# Side-chain swaps in a minibinder against a SpoIIAA-like protein

The target is a SpoIIAA-like protein from Catalimonadaceae.

Target sequence: MKTIEQKVANLLTTNAQVIHDLALDCLSVTLNGFIPLKQLEAVCQHEFAMIQALGLKKCLVDLRGVKVYAPGSQDLIKDVWFPRVKEEGVQYIAFVVPEDVFGQASMNKAHAKSQQAGALQVEHFRTVADAKAWLLQMAVR

Starting minibinder: GKKVAFIFDIDGEPVIIEVPAEELIENDGNSPEGNFYANVMQYAYNYFEKKYGEDYDQEDFEKLSKKLKDVIKELSQ

Predicted structure:
């Protein structure tokens, strides 16, 4: 496998913002709208590249804007995303989740069977502010 | 397996969404309304890809989403 040093910029597309949050030193991910599977795969690969390049231990993932995931997204999240972020050294993931019944159902279906996280700590929040507060506390602990 | 087809009239055009039957009976703790919405909208990707190829638009999804939420409200009494 070939290792390439490269600058890993923030990703800003219609459906995704993947940003290095300097204050929390975390990966900050926002997903919006209807996200085709190929786009979700590309976003995930960008996330992995940033985590690896910057040595990030924390993720904030804001899903309040996600309408519905494409078929195959559950398997991608379960079989690729969770294992890879854990392998790259992520220790804490804060999800910000939709409050309405429609958004919750889509997120729950996409994240089903992904909750067995061993040393990886995953929490769900209703607001970004609460998610950030929790992530800040993890740096002290 | 079997599929269930849902047909919507969106601005005078029929939109046909096919959902695998086994996913409609799945018990995952979500509300029935949420599951119905999520199942139909998830498989809308297949409809729009078949109809428009790779150039389908967020607005097409939003029109269907709004129609589906309205239908769910009417059925929920």
């Amino acid at each position: 496998m070939k290792t390439i040093e490269q600058k890993v910029a923030n990703l800003l597309t219609t459906n995704a913002q993947v940003i290095h949050d300097l204050a929390l030193d975390c990966l900050s991910v926002t997903l919006n709208g209807f996200i085709p599977l190929k786009q979700l795969e590309a976003v995930c690969q960008h996330e992995f590249a940033m985590i690896q390049a910057l040595g990030l231990k924390k993720c904030l993932v804001d899903l309040r804007g996600v309408k519905v995931y494409a078929p195959g997204s559950q398997d991608l999240i379960k079989d690729v995303w969770f294992p890879r972020v854990k392998e790259e050294g992520v220790q804490y993931i804060a999800f910000v989740v939709p409050e309405d019944v429609f958004g919750q159902a889509s997120m729950n279906k996409a994240h089903a069977k992904s909750q067995q996280a061993g040393a990886l700590q995953v929490e769900h929040f209703r607001t970004v502010a609460d998610a950030k507060a929790w992530l800040l506390q993890m740096a002290v602990r | 397996g079997k599929k269930v087809a849902f047909i919507f009239d969106i601005d005078g055009e029929p939109v046909i969404i096919e959902v695998p039957a086994e996913e409609l009976i799945e018990n995952d703790g979500n509300s029935p309304e949420g599951n119905f919405y999520a199942n139909v909208m998830q498989y809308a990707y297949n409809y729009f890809e078949k109809k428009y190829g790779e150039d389908y638009d967020q607005e097409d999804f939003e029109k269907l989403s709004k129609k589906l939420k309205d239908v769910i409200k009417e059925l929920s009494q």

All structures and binding effects here were computed rather than measured, so however plausible, they remain predictions.

Step 1. Y43K replaced an aromatic residue in the binder's second helix with lysine. The starting design could not be placed reliably on the target, so Tyr43 had no known partners. The swap was predicted to be deleterious. The variant could not be placed either, leaving no contacts to explain the result, and the starting design remained the running best.

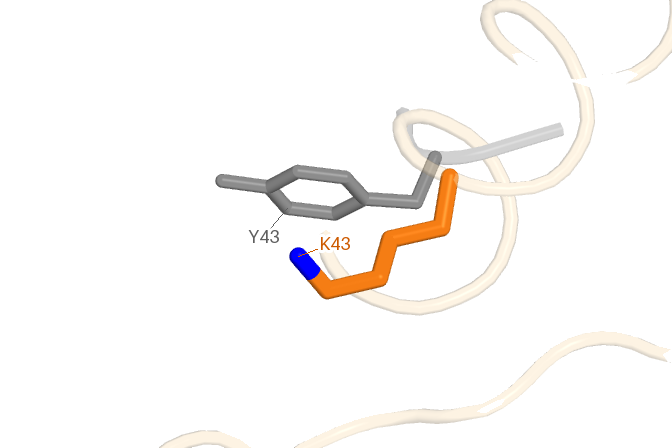
Y43K, with the old binder laid onto the new pose and no target residue near enough to draw; close-ups show old side chains gray, new ones orange and target residues blue. Throughout, dashed lines are the polar contacts of just the one model drawn; the description keeps to bonds found in a majority of the models.

Step 2. Q58Y+F61L changed a loop glutamine and a phenylalanine in the third helix, neither with an assignable contact. Predicted affinity increased, and the pair was carried forward. The binder now had a defined position, with Tyr58 against target Phe34 and Pro36, and Leu61 also against Phe34. An aromatic ring and a branched aliphatic chain probably suited this nonpolar loop, though the step did not separate their contributions.

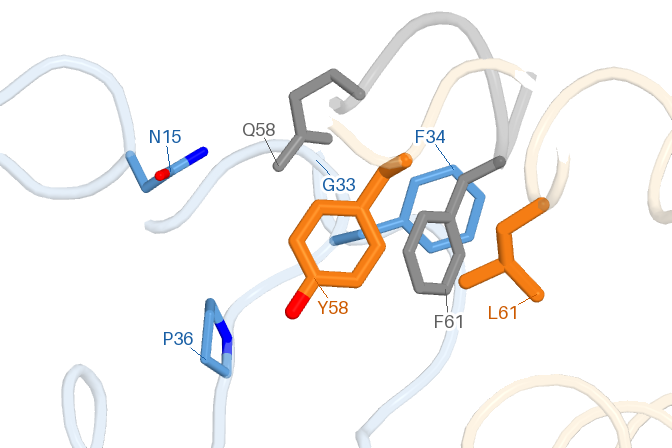
Q58Y+F61L near target Asn15, Gly33, Phe34 and Pro36.

Step 3. E26T shortened and neutralized a loop residue that formed a salt bridge with target Lys109. The modelled interaction got weaker, and the swap was dropped. The variant had no dependable pose. Threonine has neither the charge nor the reach of glutamate, so losing the ion pair was the likely cause.

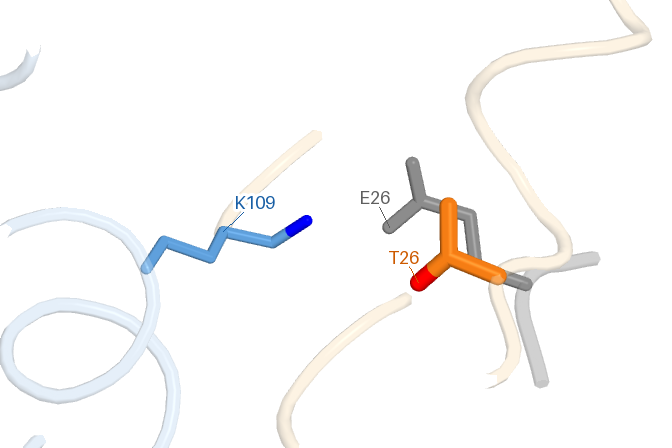
E26T beside target Lys109.

Step 4. E54D+L61F shortened a loop glutamate that grazed target Lys38 and restored phenylalanine where Leu61 lay against target Phe34. The pair was predicted to be deleterious and was discarded. Asp54 made no lasting contact, while Phe61 still met Phe34. Binder Tyr58 lost target Pro36, although binder Gln42 and Tyr45 picked up target Ala70 and Ile35, respectively. The shorter acid or the bulkier ring could have been responsible.

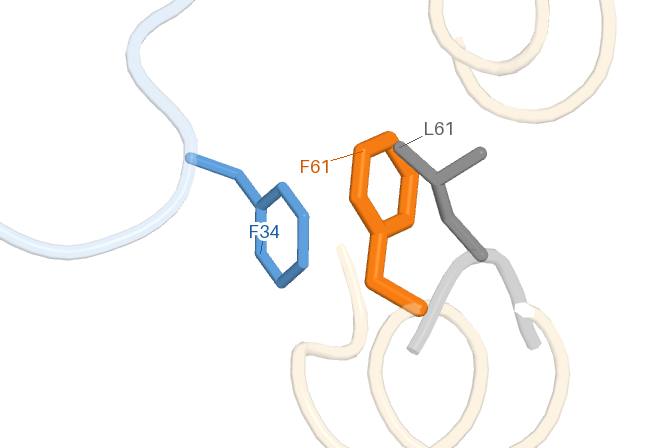
L61F beside target Phe34.

Step 5. N39K+L61F put lysine in the second helix, where Asn39 brushed target Lys109, and again exchanged the leucine on target Phe34 for phenylalanine. Predicted affinity decreased sharply, so the running best stood. No reliable pose remained. Repulsion between the new lysine and Lys109 was plausible, but the swap at 61 may have shared the blame.

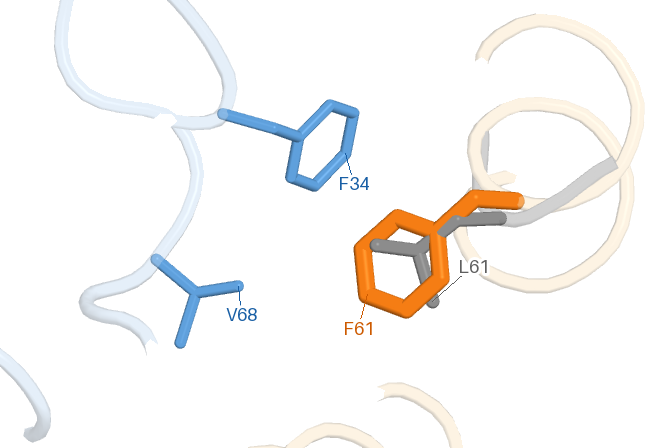
L61F near target Phe34 and Val68, with the variant laid onto the earlier design's pose.

Step 6. Y45W enlarged a ring in the second helix. Tyr45 touched target Phe34, Val68, Tyr69, Ala70 and Pro71, and made a hydrogen bond to the backbone of Val68. The modelled interaction got stronger, and the swap was kept. Trp45 gave up that hydrogen bond but retained all those neighbors and also reached target Ile35 and Pro36. Its broad indole probably filled the largely nonpolar space between the two target loops more completely.

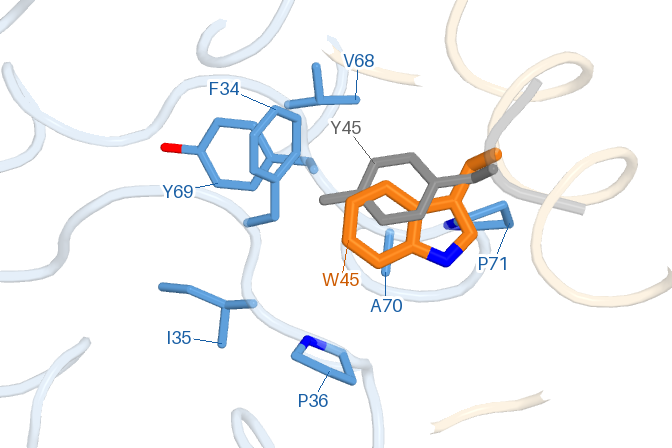
Y45W among target Phe34, Ile35, Pro36, Val68, Tyr69, Ala70 and Pro71.

Step 7. G34T+Q42E altered two sites in the second helix. Binder Gly34 only skimmed target Val101, Phe102 and Ala105, while Gln42 rested on target Pro71 and hydrogen-bonded to the backbone of Tyr69. Together the swaps were predicted to be beneficial, and both entered the running best. Thr34 settled against Ala105, and Glu42 traded the hydrogen bond for contact with target Lys109 while holding Pro71. The preceding binder loop also engaged: Asp28 met target Ala112, Asn30 met target Asn108, and the Gly29 backbone hydrogen-bonded to Asn108. Added bulk against the target helix, negative charge near Lys109, or both may have helped.

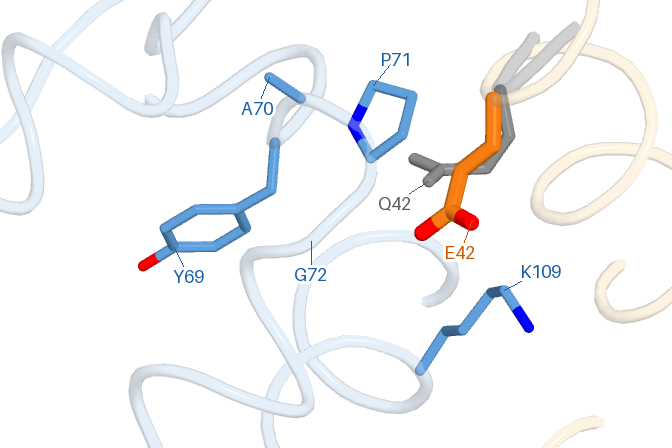
Q42E with target Tyr69, Ala70, Pro71, Gly72 and Lys109.

Step 8. E23A+N39T replaced a first-helix glutamate that had no stable target contact and an asparagine that by now lay against target Lys109 and hydrogen-bonded to it. Predicted affinity increased, and the pair was retained. Ala23 stayed clear of the target and Thr39 only brushed Lys109, but binder Asp28 gained contact with that lysine. Threonine may have left the acid more room, or alanine may have steadied its helix; neither was tested alone.

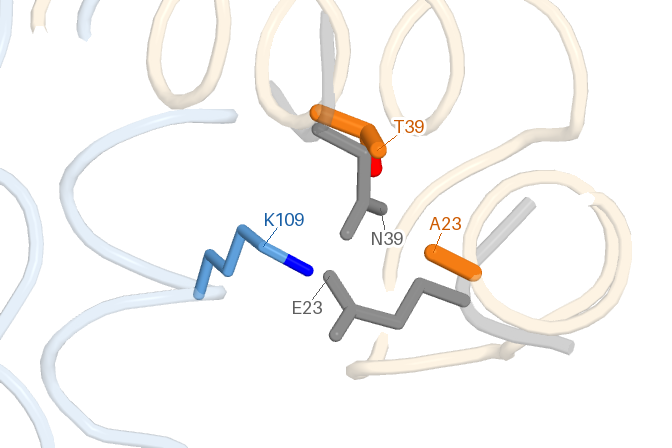
E23A+N39T, shown with target Lys109.

Step 9. Y58Q returned the loop tyrosine lying against target Phe34 to its original glutamine. This was predicted to be strongly deleterious, and tyrosine stayed. Gln58 still touched Phe34, and a new salt bridge between binder Lys69 and target Asp100 did not compensate. A flexible, polar amide probably covers a phenyl ring less well than another aromatic does. This single swap suggested that Tyr58 had supplied at least part of the gain in step 2.

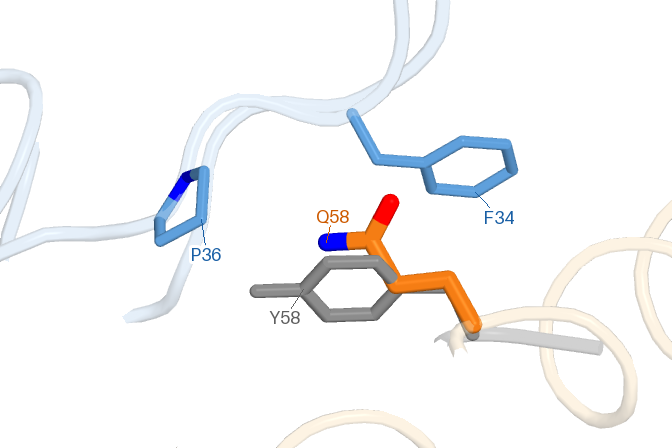
Y58Q beside target Phe34 and Pro36.

Step 10. W45Y put tyrosine back where tryptophan spanned target Phe34 to Pro36 and Val68 to Pro71. The modelled interaction got weaker, so the running best kept Trp45. Tyr45 reached the same residues and added hydrogen bonds to the backbones of target Ile35 and Val68. Elsewhere, binder Thr34 lost target Ala105, binder Tyr43 replaced Asn46 against target Pro71, and binder Glu42 exchanged packing on target Lys109 for a salt bridge. As in step 6, a larger ring surface seemed to matter more here than hydrogen bonds.

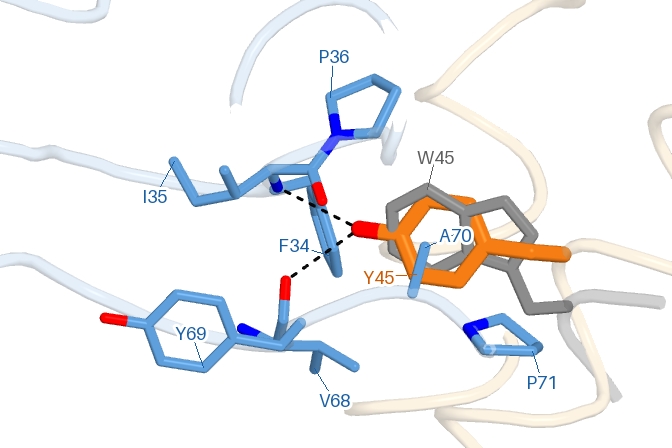
W45Y among target Phe34, Ile35, Pro36, Val68, Tyr69, Ala70 and Pro71.

Step 11. Y37E+T39R placed charges in the second helix, where Tyr37 leaned on target Phe102 and Thr39 grazed target Lys109. Predicted affinity decreased steeply, and the pair was rejected. The variant could no longer be positioned with confidence. A carboxylate is a poor partner for a phenyl ring, and arginine would bring like charge toward Lys109, echoing step 5. Either might have unseated the binder.

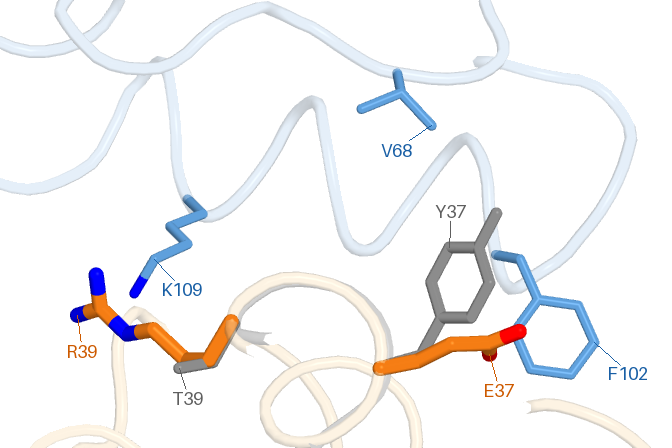
Y37E+T39R near target Val68, Phe102 and Lys109, with the variant laid onto the earlier design's pose.

Step 12. N35Q added one methylene to a second-helix amide in marginal contact with target Lys109. The swap was predicted to be beneficial and joined the running best. Gln35 was just as marginal, but binder Glu26 moved its salt bridge from target Lys113 to Lys109, and binder Thr34 shifted from target Ala105 to Val101. The effect was probably indirect, through a small repositioning or glutamine's greater preference for helices.

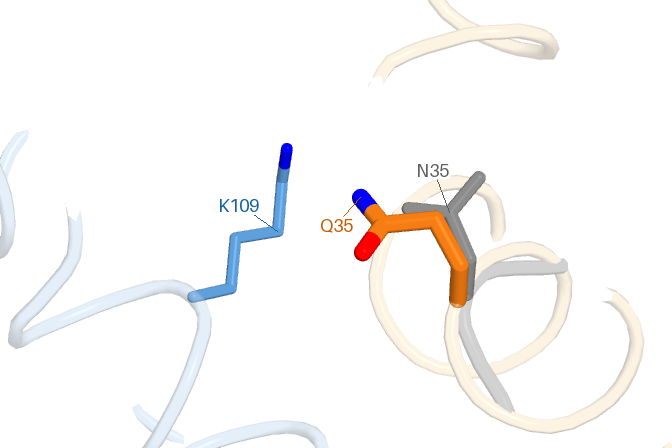
N35Q beside target Lys109.

Step 13. K50E reversed the charge of a second-helix residue with no persistent target contact. The change was predicted to be neutral and was not adopted. Glu50 found no partner either, and binder Thr34 slipped off target Val101 at no evident cost. The site was probably too far from the target for its charge to matter.

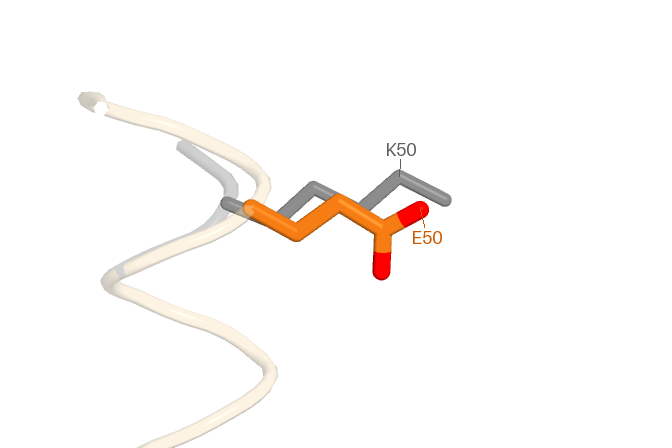
K50E, with no target residue near enough to draw.

Step 14. D60L+V71L introduced leucines at two third-helix positions, neither in steady contact with the target. Predicted affinity was essentially unchanged, and so the running best stood. Neither leucine engaged the target, so the added nonpolar surface presumably had nothing there to cover.

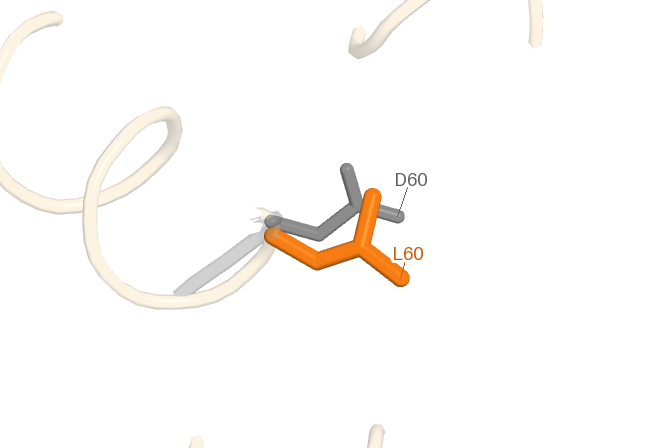
D60L, with no target residue near enough to draw.

Step 15. A5P+E22K changed an alanine in the first strand and a glutamate in the first helix, both without lasting target contacts. The modelled interaction got much weaker, and neither swap was kept. The new residues also stayed off the target, so contacts did not explain the loss. Proline lacks the backbone NH used in strand pairing and may have disturbed the fold, though the charge reversal could also have contributed.

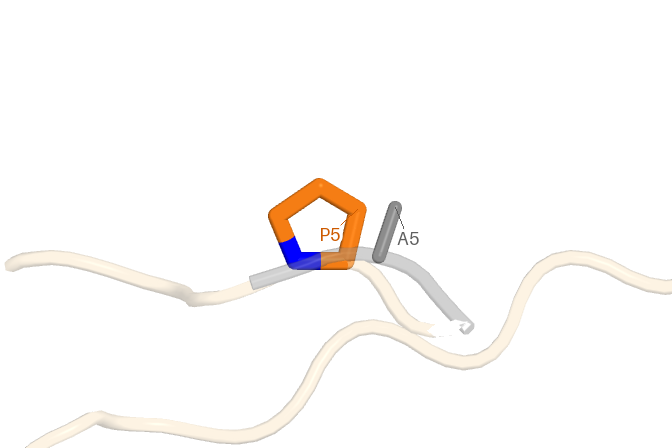
A5P, with no target residue near enough to draw.

Step 16. E54D+I72L made two conservative changes. Glu54 now lay along target Lys38 and formed a salt bridge with it, while Ile72 in the third helix touched target Phe102. The pair was predicted to be strongly deleterious and was set aside. Leu72 still met Phe102, but Asp54 lost Lys38, as in step 4. Aspartate was probably too short to reach, although leucine's different branching may also have fitted the ring less well.

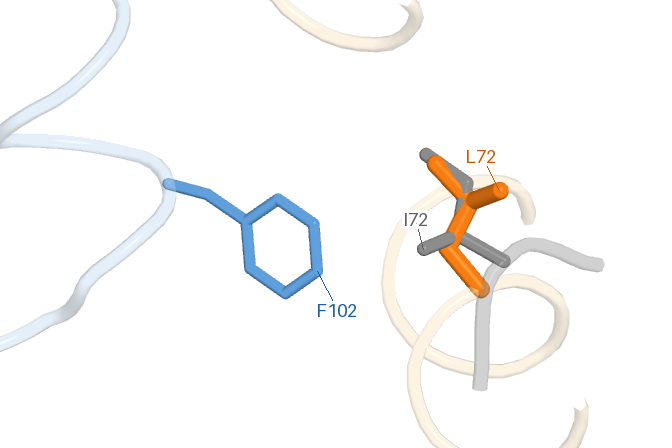
I72L beside target Phe102.

Step 17. D28F+E42D altered both acids packed against target Lys109. Asp28 also formed a salt bridge with it and touched target Ala112, while Glu42 also touched target Pro71. Predicted affinity decreased, leaving the running best as it was. Phe28 lay against target Ala105, Asn108 and Lys109 but could form no ion pair, and binder Asn30 lost its hydrogen bond to the Ala105 backbone. Asp42 kept Pro71 and swapped packing on Lys109 for a salt bridge. The ring may have disrupted the loop's polar fit, or the shorter acid may have packed less well.

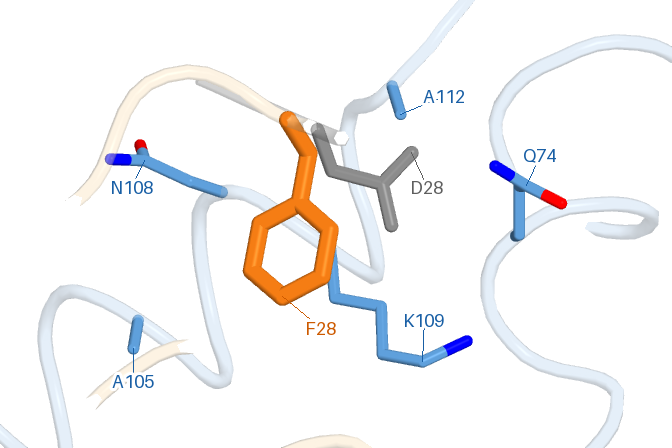
D28F with target Gln74, Ala105, Asn108, Lys109 and Ala112.

The best design overall came from step 12 and carried E23A+G34T+N35Q+N39T+Q42E+Y45W+Q58Y+F61L. Its predicted binding was far better than that of the start, and its interface was modelled with confidence.

Final minibinder: GKKVAFIFDIDGEPVIIEVPAEALIENDGNSPETQFYATVMEYAWNYFEKKYGEDYDYEDLEKLSKKLKDVIKELSQ

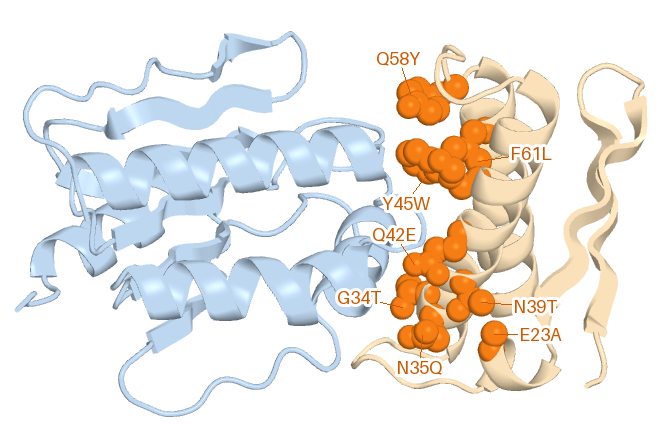
The final complex, with the target pale blue, the binder pale orange and side chains that differ from the start as orange spheres.

The predictions favored, most clearly, large aromatics on the target loops spanning Phe34 to Pro36 and Val68 to Pro71. Single swaps supported tryptophan over tyrosine at binder position 45 and tyrosine over glutamine at 58. Binder Leu61, Met41 and Asn46 completed this patch, while Tyr37, Lys69, Ile72 and Lys73 covered target Phe102, and the small Thr34 and Ala38 fitted against the same target helix.

Around this packing, the predictions favored acids long enough to reach the target's lysines: binder Glu26, Asp28 and Glu42 at Lys109, Glu54 at Lys38, and Glu62 at Lys67. Neutral polar residues suited the neighboring sites, with binder Asn30 hydrogen-bonding to target Ala105 and Asn108, and Gln35 and Thr39 at the edge of Lys109.

The predictions argued against giving up the acid at binder position 26 or shrinking the rings at 45 and 58. With less certainty, because these came only in pairs, they disfavored positive charge at 39, an acid at 37, aspartate at 42 or 54, phenylalanine at 28 or 61, leucine at 72, lysine at 22 and proline in the first strand.